An antibody Fv against a bacterial DUF2200 domain-containing protein

The Fv covers a patch of helices and adjoining loops on a bacterial DUF2200 domain-containing protein. This surface mixes acidic side chains with nonpolar ones and stretches of exposed backbone.

Target sequence: MNVFEMPTSKVLPLLKAKALKKGRTQDEFHAVVSWLTGYGAEDIEAMMDEDVPYGDFFRNAPCLNPNRALITGKVCGVAVESIEDPLMRELRYLDKLVDELAKGRPLEKICRA

Starting design: VH: QVQLQESGPGLVKPSETLSLTCTVSGFSVSDHPWHWVRQAPGKGLEWLGVIGLNGITFYNTPFTSRLTISVDTSKNQFSLKLSSVTAADTAVYYCARMFALVFDHWGQGTLVTVSS VL: EIVLTQSPDFQSVTPKEKVTITCRASQSTDGLVHWYQQKPDQSPKLLIKHTSTLVSGIPSRFSGSGSGTDFTLTINSLEAEDAATYYCQQRYDNQYTFGQGTKLEIK

Here is the predicted structure of the unmutated complex.
Amino acid sequence: MNVFEMPTSKVLPLLKAKALKKGRTQDEFHAVVSWLTGYGAEDIEAMMDEDVPYGDFFRNAPCLNPNRALITGKVCGVAVESIEDPLMRELRYLDKLVDELAKGRPLEKICRA
Amino acid sequence: QVQLQESGPGLVKPSETLSLTCTVSGFSVSDHPWHWVRQAPGKGLEWLGVIGLNGITFYNTPFTSRLTISVDTSKNQFSLKLSSVTAADTAVYYCARMFALVFDHWGQGTLVTVSS
Amino acid sequence: EIVLTQSPDFQSVTPKEKVTITCRASQSTDGLVHWYQQKPDQSPKLLIKHTSTLVSGIPSRFSGSGSGTDFTLTINSLEAEDAATYYCQQRYDNQYTFGQGTKLEIK
Repeated sequence: MNVFEMPTSKVLPLLKAKALKKGRTQDEFHAVVSWLTGYGAEDIEAMMDEDVPYGDFFRNAPCLNPNRALITGKVCGVAVESIEDPLMRELRYLDKLVDELAKGRPLEKICRA
Repeated sequence: QVQLQESGPGLVKPSETLSLTCTVSGFSVSDHPWHWVRQAPGKGLEWLGVIGLNGITFYNTPFTSRLTISVDTSKNQFSLKLSSVTAADTAVYYCARMFALVFDHWGQGTLVTVSS
Repeated sequence: EIVLTQSPDFQSVTPKEKVTITCRASQSTDGLVHWYQQKPDQSPKLLIKHTSTLVSGIPSRFSGSGSGTDFTLTINSLEAEDAATYYCQQRYDNQYTFGQGTKLEIK
């Protein structure tokens, strides 16, 4: 099963746990996800209980931030700006931002201006 | 209990700007994406636009040059401005909350008539 | 951009009958379809989310299915209060699109 077909309820909580394990707060995780996607905090938590395919979390994001194109750098050894598949790139943007949260980067640098 | 209430003038002259406000109670306007949807008399639902928590807006393509959606967090409201209106803009206007990808709460709707 | 075409536009139905409403997308989006009910002079009400998930509080006689370009709302045993207009809705490419609506009336 590719990552796009996995339930959002099986993937999104793992990203949140990654941030919380490194001492970030739920509010900081919500701020980053909201910056990228336009989902509200209660939406983000509701989606963690949804079996909606994880690809649809990105395809149906209310308001993808155009500044996400400013996200560069590696996550899991792959530079996000080099990803050709548009949906995989949207997914990896979030992976990259959560990795930056986990590494202690300030929110104002994570949420590209 | 969540309530959405549209308000604004019921009559607007051609070429002027239609301006509506949706007052949100039971939730913070800062917690969800918000939409405007309209319905011309006897016709179907037509989506107008959305504003996300991140402040980013998307508008239905024919409306991009005329439509502005904004949020006022201090009043717990969001608003619609549609410029250069014609009789074709006569409709019932609904505000709606988006939650988990769906429109789960709608205002009661307000009729706006565009007429001389 | 996509167009959602519902069928039929209108149907006069007898209580207790099964009703099937179809929604066809002009192209496959790999997306979800949602269904709304609108009674006269009322705001729309969500019935089915995410193609097939029945919303809490909605009678079990309603169901949704489909994939690709073809989606269906089924009312398994119609009740008099189900007389309404039904809309499918999908998001694609930052646009939110409604079908043109299907009006059901009681014979």

All structures are modelled, and each outcome is judged by a computed score for the interface, with nothing measured at the bench. HC and LC mark the binder's heavy and light chains, each numbered sequentially, and residues without either label belong to the target. Each round starts from the parent, the best design so far.

Round 1 makes the substitution LC K49S, at a framework lysine that forms a salt bridge with E50. The result is a large predicted loss. The Fv can no longer be placed reliably, probably because a short, neutral serine cannot replace the charge pair.

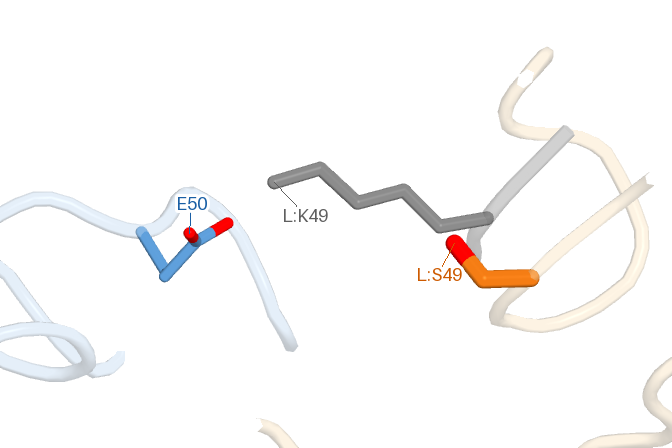
LC K49S beside target E50, with the old side chain in gray, the new one in orange and the target in blue. In every panel, a dashed line is a polar contact in that particular model; the description keeps to bonds found in a majority of the models.

Round 2 tries HC G52N in CDR-H2, where glycine only grazes G38 and C63. Predicted binding is much stronger, and this design becomes the parent. Asparagine rests against C63, plausibly filling space that glycine leaves empty. Elsewhere, HC D31 no longer sits near the like-charged E42, which may also help, although HC V50 leaves C63 and HC L53 loses a backbone hydrogen bond to G38.

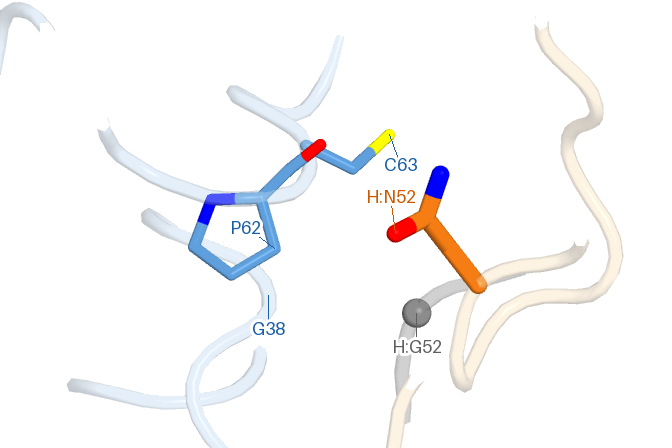
HC G52N with target G38, P62 and C63.

Round 3 pairs HC F58L with LC L32W. The CDR-H2 phenylalanine lies against C63, and the CDR-L1 leucine against V52 and D56. The pair ranks far worse, with no dependable binding mode. Tryptophan may be too bulky, or C63 may need the aromatic ring beside it; the two effects cannot be separated.

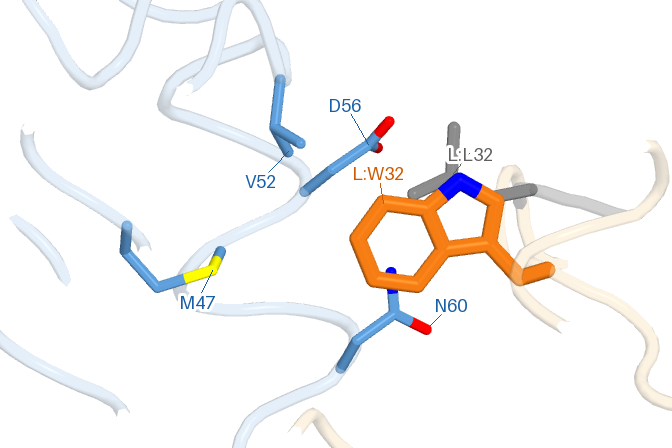
LC L32W among target M47, V52, D56 and N60.

Round 4 combines HC L53W and LC R91Y. The leucine skims G38, Y39 and G40, while the CDR-L3 arginine contacts N60 and hydrogen-bonds to the backbone of R59 and A61. This is a much poorer predicted binder. Tryptophan reaches S34, and tyrosine keeps the A61 bond but only leans on R59 and N60. HC M98 also loses P62. Arginine's ability to donate several hydrogen bonds may matter here, though either substitution could be responsible.

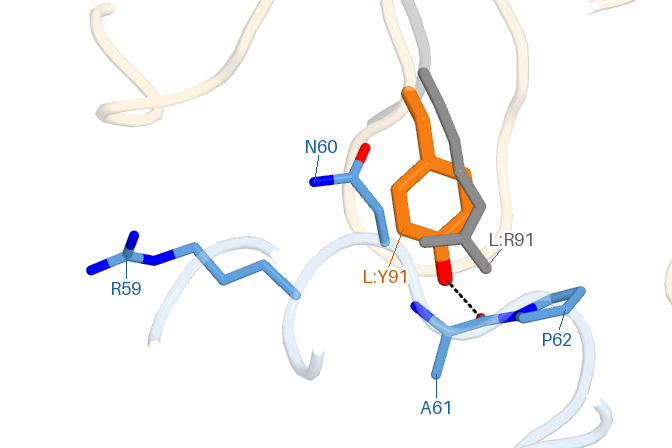
LC R91Y alongside target R59, N60, A61 and P62.

In round 5, HC N52R replaces the asparagine on C63, and LC G31D replaces a CDR-L1 glycine that brushes D56. The variant is far inferior by the score, and its placement is uncertain. Arginine may crowd the C63 loop, and aspartate may repel D56.

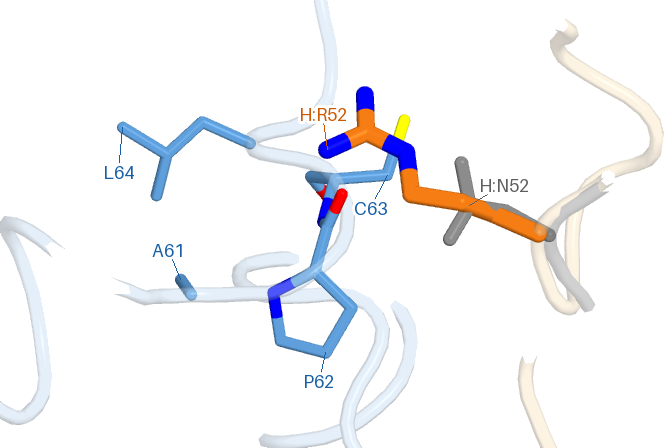
HC N52R laid onto the parent's pose, near target A61, P62, C63 and L64.

Round 6 makes HC F27H, at a CDR-H1 residue in faint contact with E42, and LC L32T, at the leucine on V52 and D56. A large predicted loss follows. Histidine gains a hydrogen bond to E42, but threonine retains only a slight touch on D56, and LC H50 stops packing against E50. The lost packing probably outweighs the new bond.

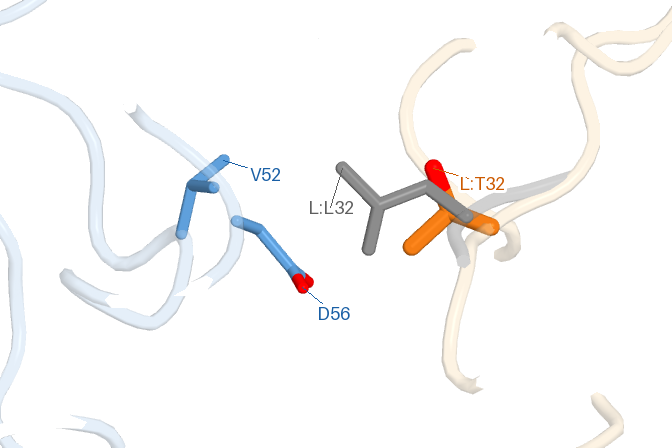
LC L32T with target V52 and D56.

Round 7 tests HC L101M in CDR-H3, where leucine nestles among Y39, M47 and N60. Predicted binding is much weaker. Methionine keeps only N60, and other contacts shift: HC I56 moves from C63 to N65, LC L32 loses V52, and LC H50 loses its packing with E50. New contacts from HC V50 to C63 and LC Y96 to the P62 backbone do not compensate. Leucine's particular shape seems to matter beyond its hydrophobicity.

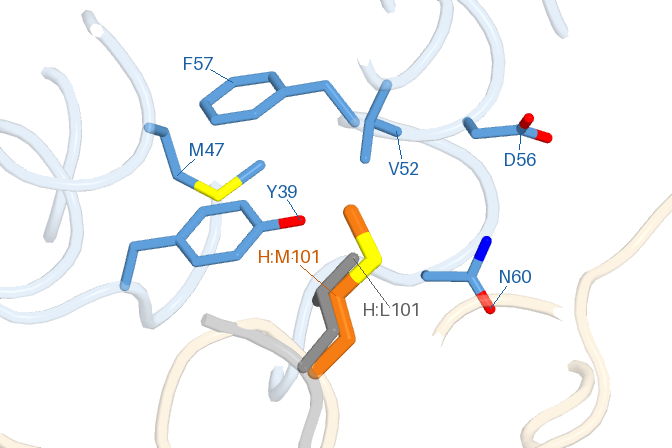
HC L101M among target Y39, M47, V52, D56, F57 and N60.

Round 8 introduces LC K49V at the lysine paired with E50. It ranks far worse and yields no trustworthy pose. Valine, like serine, lacks the reach and charge for a salt bridge, which likely explains both results.

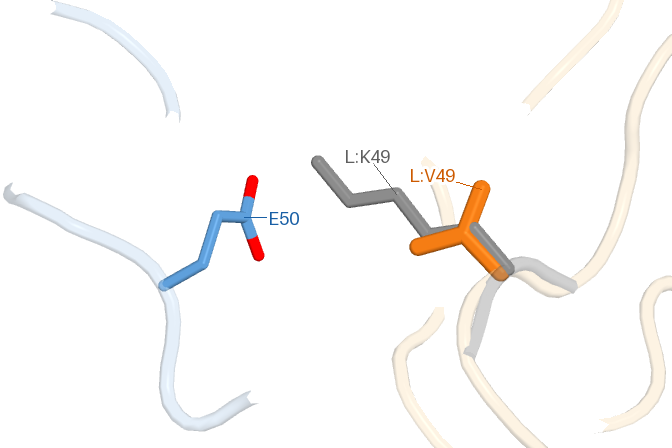
LC K49V superimposed on the parent's pose, beside target E50.

Round 9 is LC H50N in CDR-L2, where histidine hydrogen-bonds to E50 and lies against both E50 and V52. The predicted loss is large. Asparagine hardly reaches either residue, and contacts gained with A61, P62 and N65 elsewhere do not offset this. A smaller polar group apparently cannot stand in for the ring.

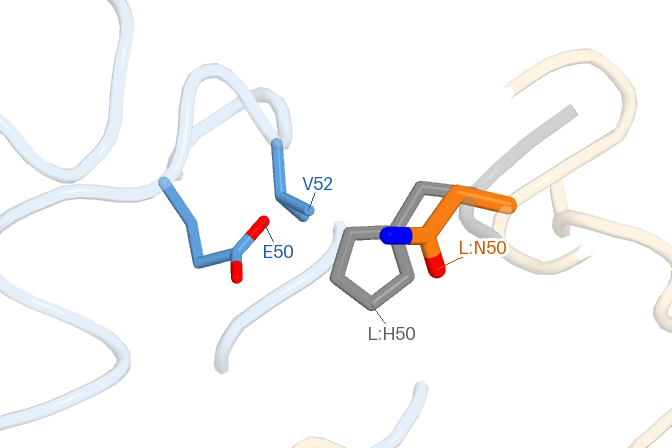
LC H50N with target E50 and V52.

Round 10 joins HC A100N, at a CDR-H3 alanine whose backbone hydrogen-bonds to D43, with LC K49H, at the salt bridge to E50. The design is a far poorer predicted binder, with no settled position on the target. Histidine is mostly uncharged, so a broken salt bridge would fit the earlier rounds. The asparagine's own effect is unknown.

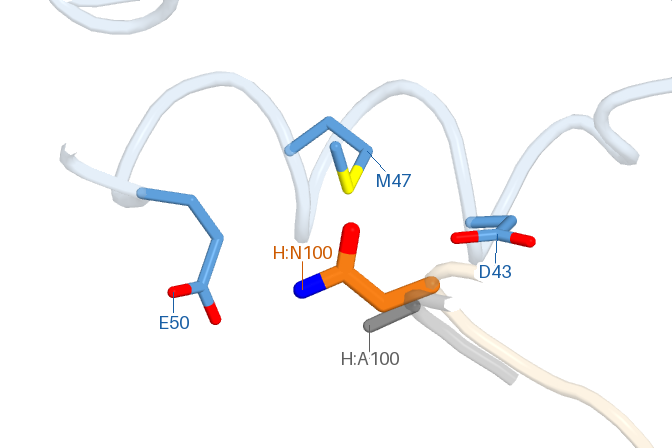
HC A100N laid onto the parent's pose, near target D43, M47 and E50.

Round 11 makes HC L101T, again at the leucine touching Y39, M47 and N60. By the score it is greatly inferior. No reliable complex emerges, but a shorter, more polar side chain would be expected to underfill this largely nonpolar site.

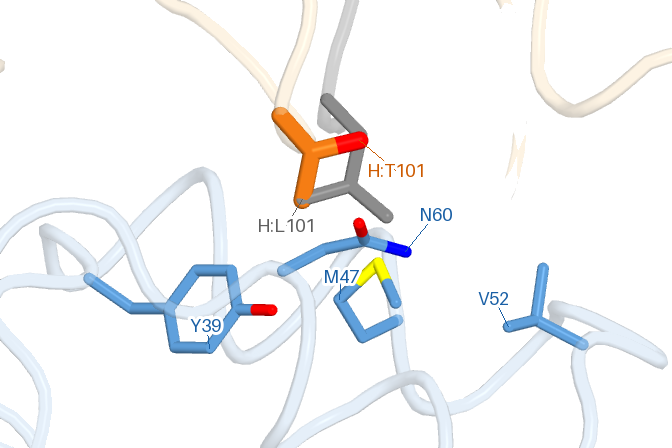
HC L101T among target Y39, M47, V52 and N60.

Round 12 tries LC D30Y, at a CDR-L1 aspartate that rests against R59 in the parent. Predicted binding is weaker. Tyrosine also rests against R59, so the contacts do not explain the difference.

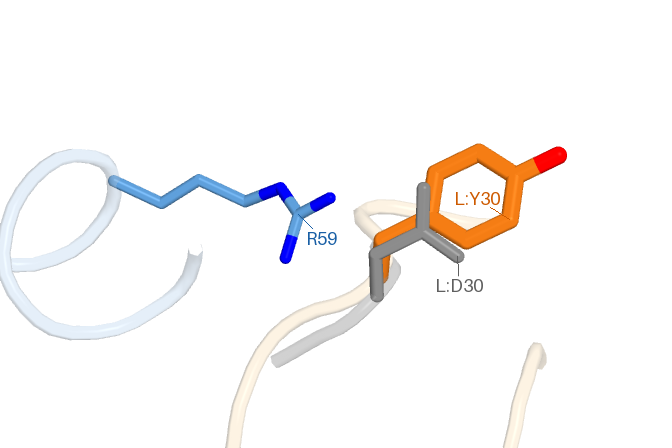
LC D30Y beside target R59.

Round 13 couples HC F27R, at the phenylalanine that grazes E42, with LC H50P, at the histidine on E50 and V52. The combination ranks worse. Arginine packs against E42 and forms a salt bridge with it, but proline makes no consistent target contact. LC L32 loses V52 and HC M98 loses P62, while LC R91 adds a hydrogen bond to the N60 backbone. The weakened hold around V52 probably costs more than the new bonds return.

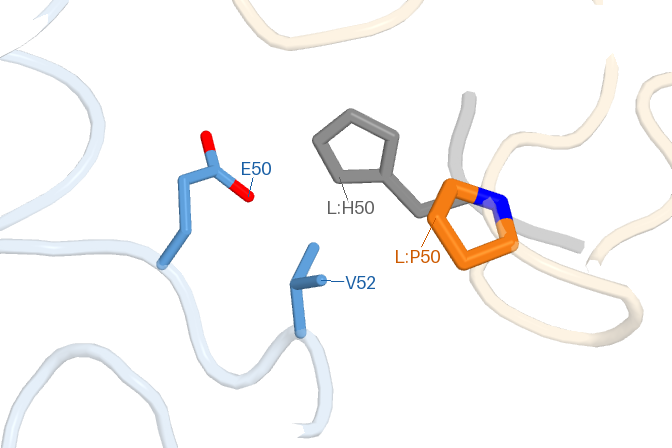
LC H50P with target E50 and V52.

Round 14 tests LC L32Y alone, replacing the leucine against V52 and D56. It brings a large predicted loss, and the binding mode becomes uncertain. As with tryptophan, an aromatic ring may not fit this space.

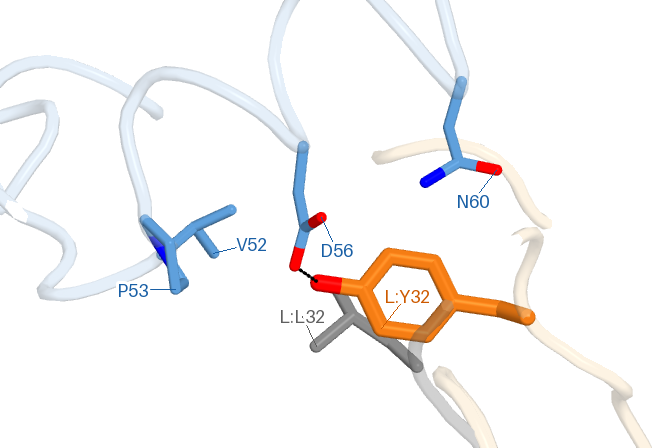
LC L32Y among target V52, P53, D56 and N60.

Round 15 combines HC D31V, at a CDR-H1 aspartate in light contact with G40, and LC L32N, at that same leucine on V52 and D56. Predicted binding is far weaker, and the Fv finds no convincing placement. Losing nonpolar contact with V52 is a plausible cause, though the valine may contribute.

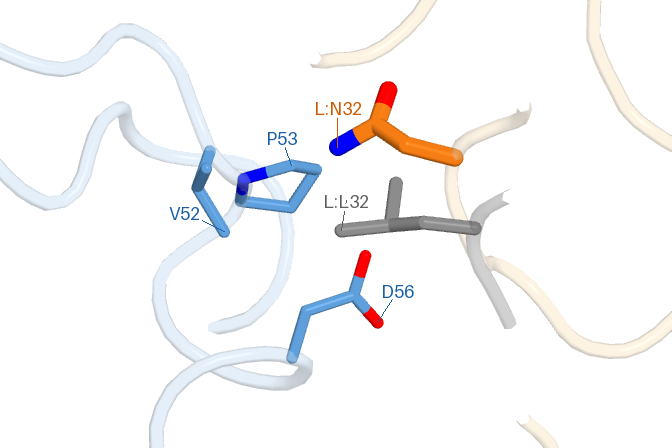
LC L32N with target V52, P53 and D56.

Round 16 makes HC P33H, at a CDR-H1 proline lying against P62, and LC G31R, at the glycine that brushes D56. The pair gives a predicted gain and is carried forward. Histidine keeps the P62 contact and adds hydrogen bonds to D43 and the G38 backbone. Arginine forms salt bridges with E5 and D56, although it comes close to the positive R59. HC I56 loses P66, and HC M98 loses P62. Both new side chains appear to suit the acidic surface, but neither can be credited separately.

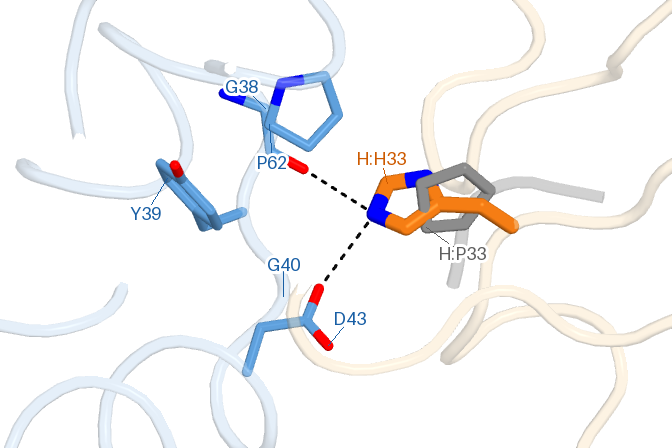
HC P33H among target G38, Y39, G40, D43 and P62.

The best design overall is the one from round 16, carrying HC P33H, HC G52N and LC G31R. It ranks far better than the start, and its interface is predicted with confidence.

Final design: VH: QVQLQESGPGLVKPSETLSLTCTVSGFSVSDHHWHWVRQAPGKGLEWLGVINLNGITFYNTPFTSRLTISVDTSKNQFSLKLSSVTAADTAVYYCARMFALVFDHWGQGTLVTVSS VL: EIVLTQSPDFQSVTPKEKVTITCRASQSTDRLVHWYQQKPDQSPKLLIKHTSTLVSGIPSRFSGSGSGTDFTLTINSLEAEDAATYYCQQRYDNQYTFGQGTKLEIK

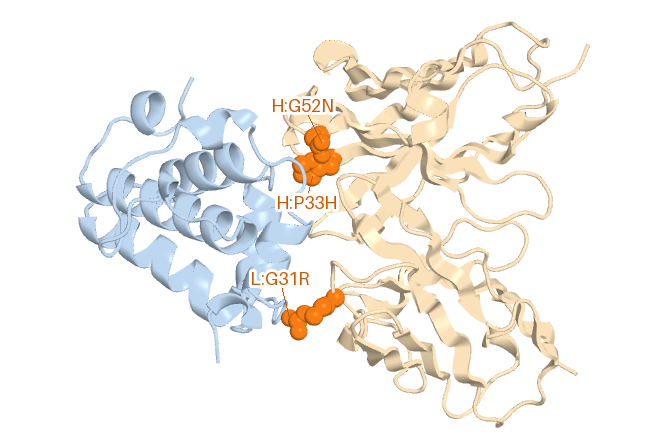
The whole final complex, with the target in pale blue, the binder in pale orange and the side chains of HC H33, HC N52 and LC R31 as orange spheres.

The predictions favor a binder that meets this target's acidic residues with positive charges and hydrogen-bond donors. LC K49 pairs with E50, and the HC A100 backbone bonds to D43. HC H33 at D43 and LC R31 at E5 and D56 are favored as a pair. Along the loop, LC R91 donates hydrogen bonds to the R59 and A61 backbone, and HC N52 joins HC I56 and HC F58 against C63. That asparagine is the only substitution with a predicted gain on its own.

Between these polar contacts, the predictions favor closely fitting side chains: leucine at HC 101 against Y39, M47 and N60, leucine at LC 32 against V52 and D56, and histidine at LC 50 against V52. HC F99 also covers E42, D43 and A46, though no round tests it. The changes to avoid are removing the charge at LC 49, trading either leucine for a larger, more flexible or more polar residue, and giving up the histidine at LC 50. An added bond to E42 does not rescue predicted binding when that central packing is disturbed.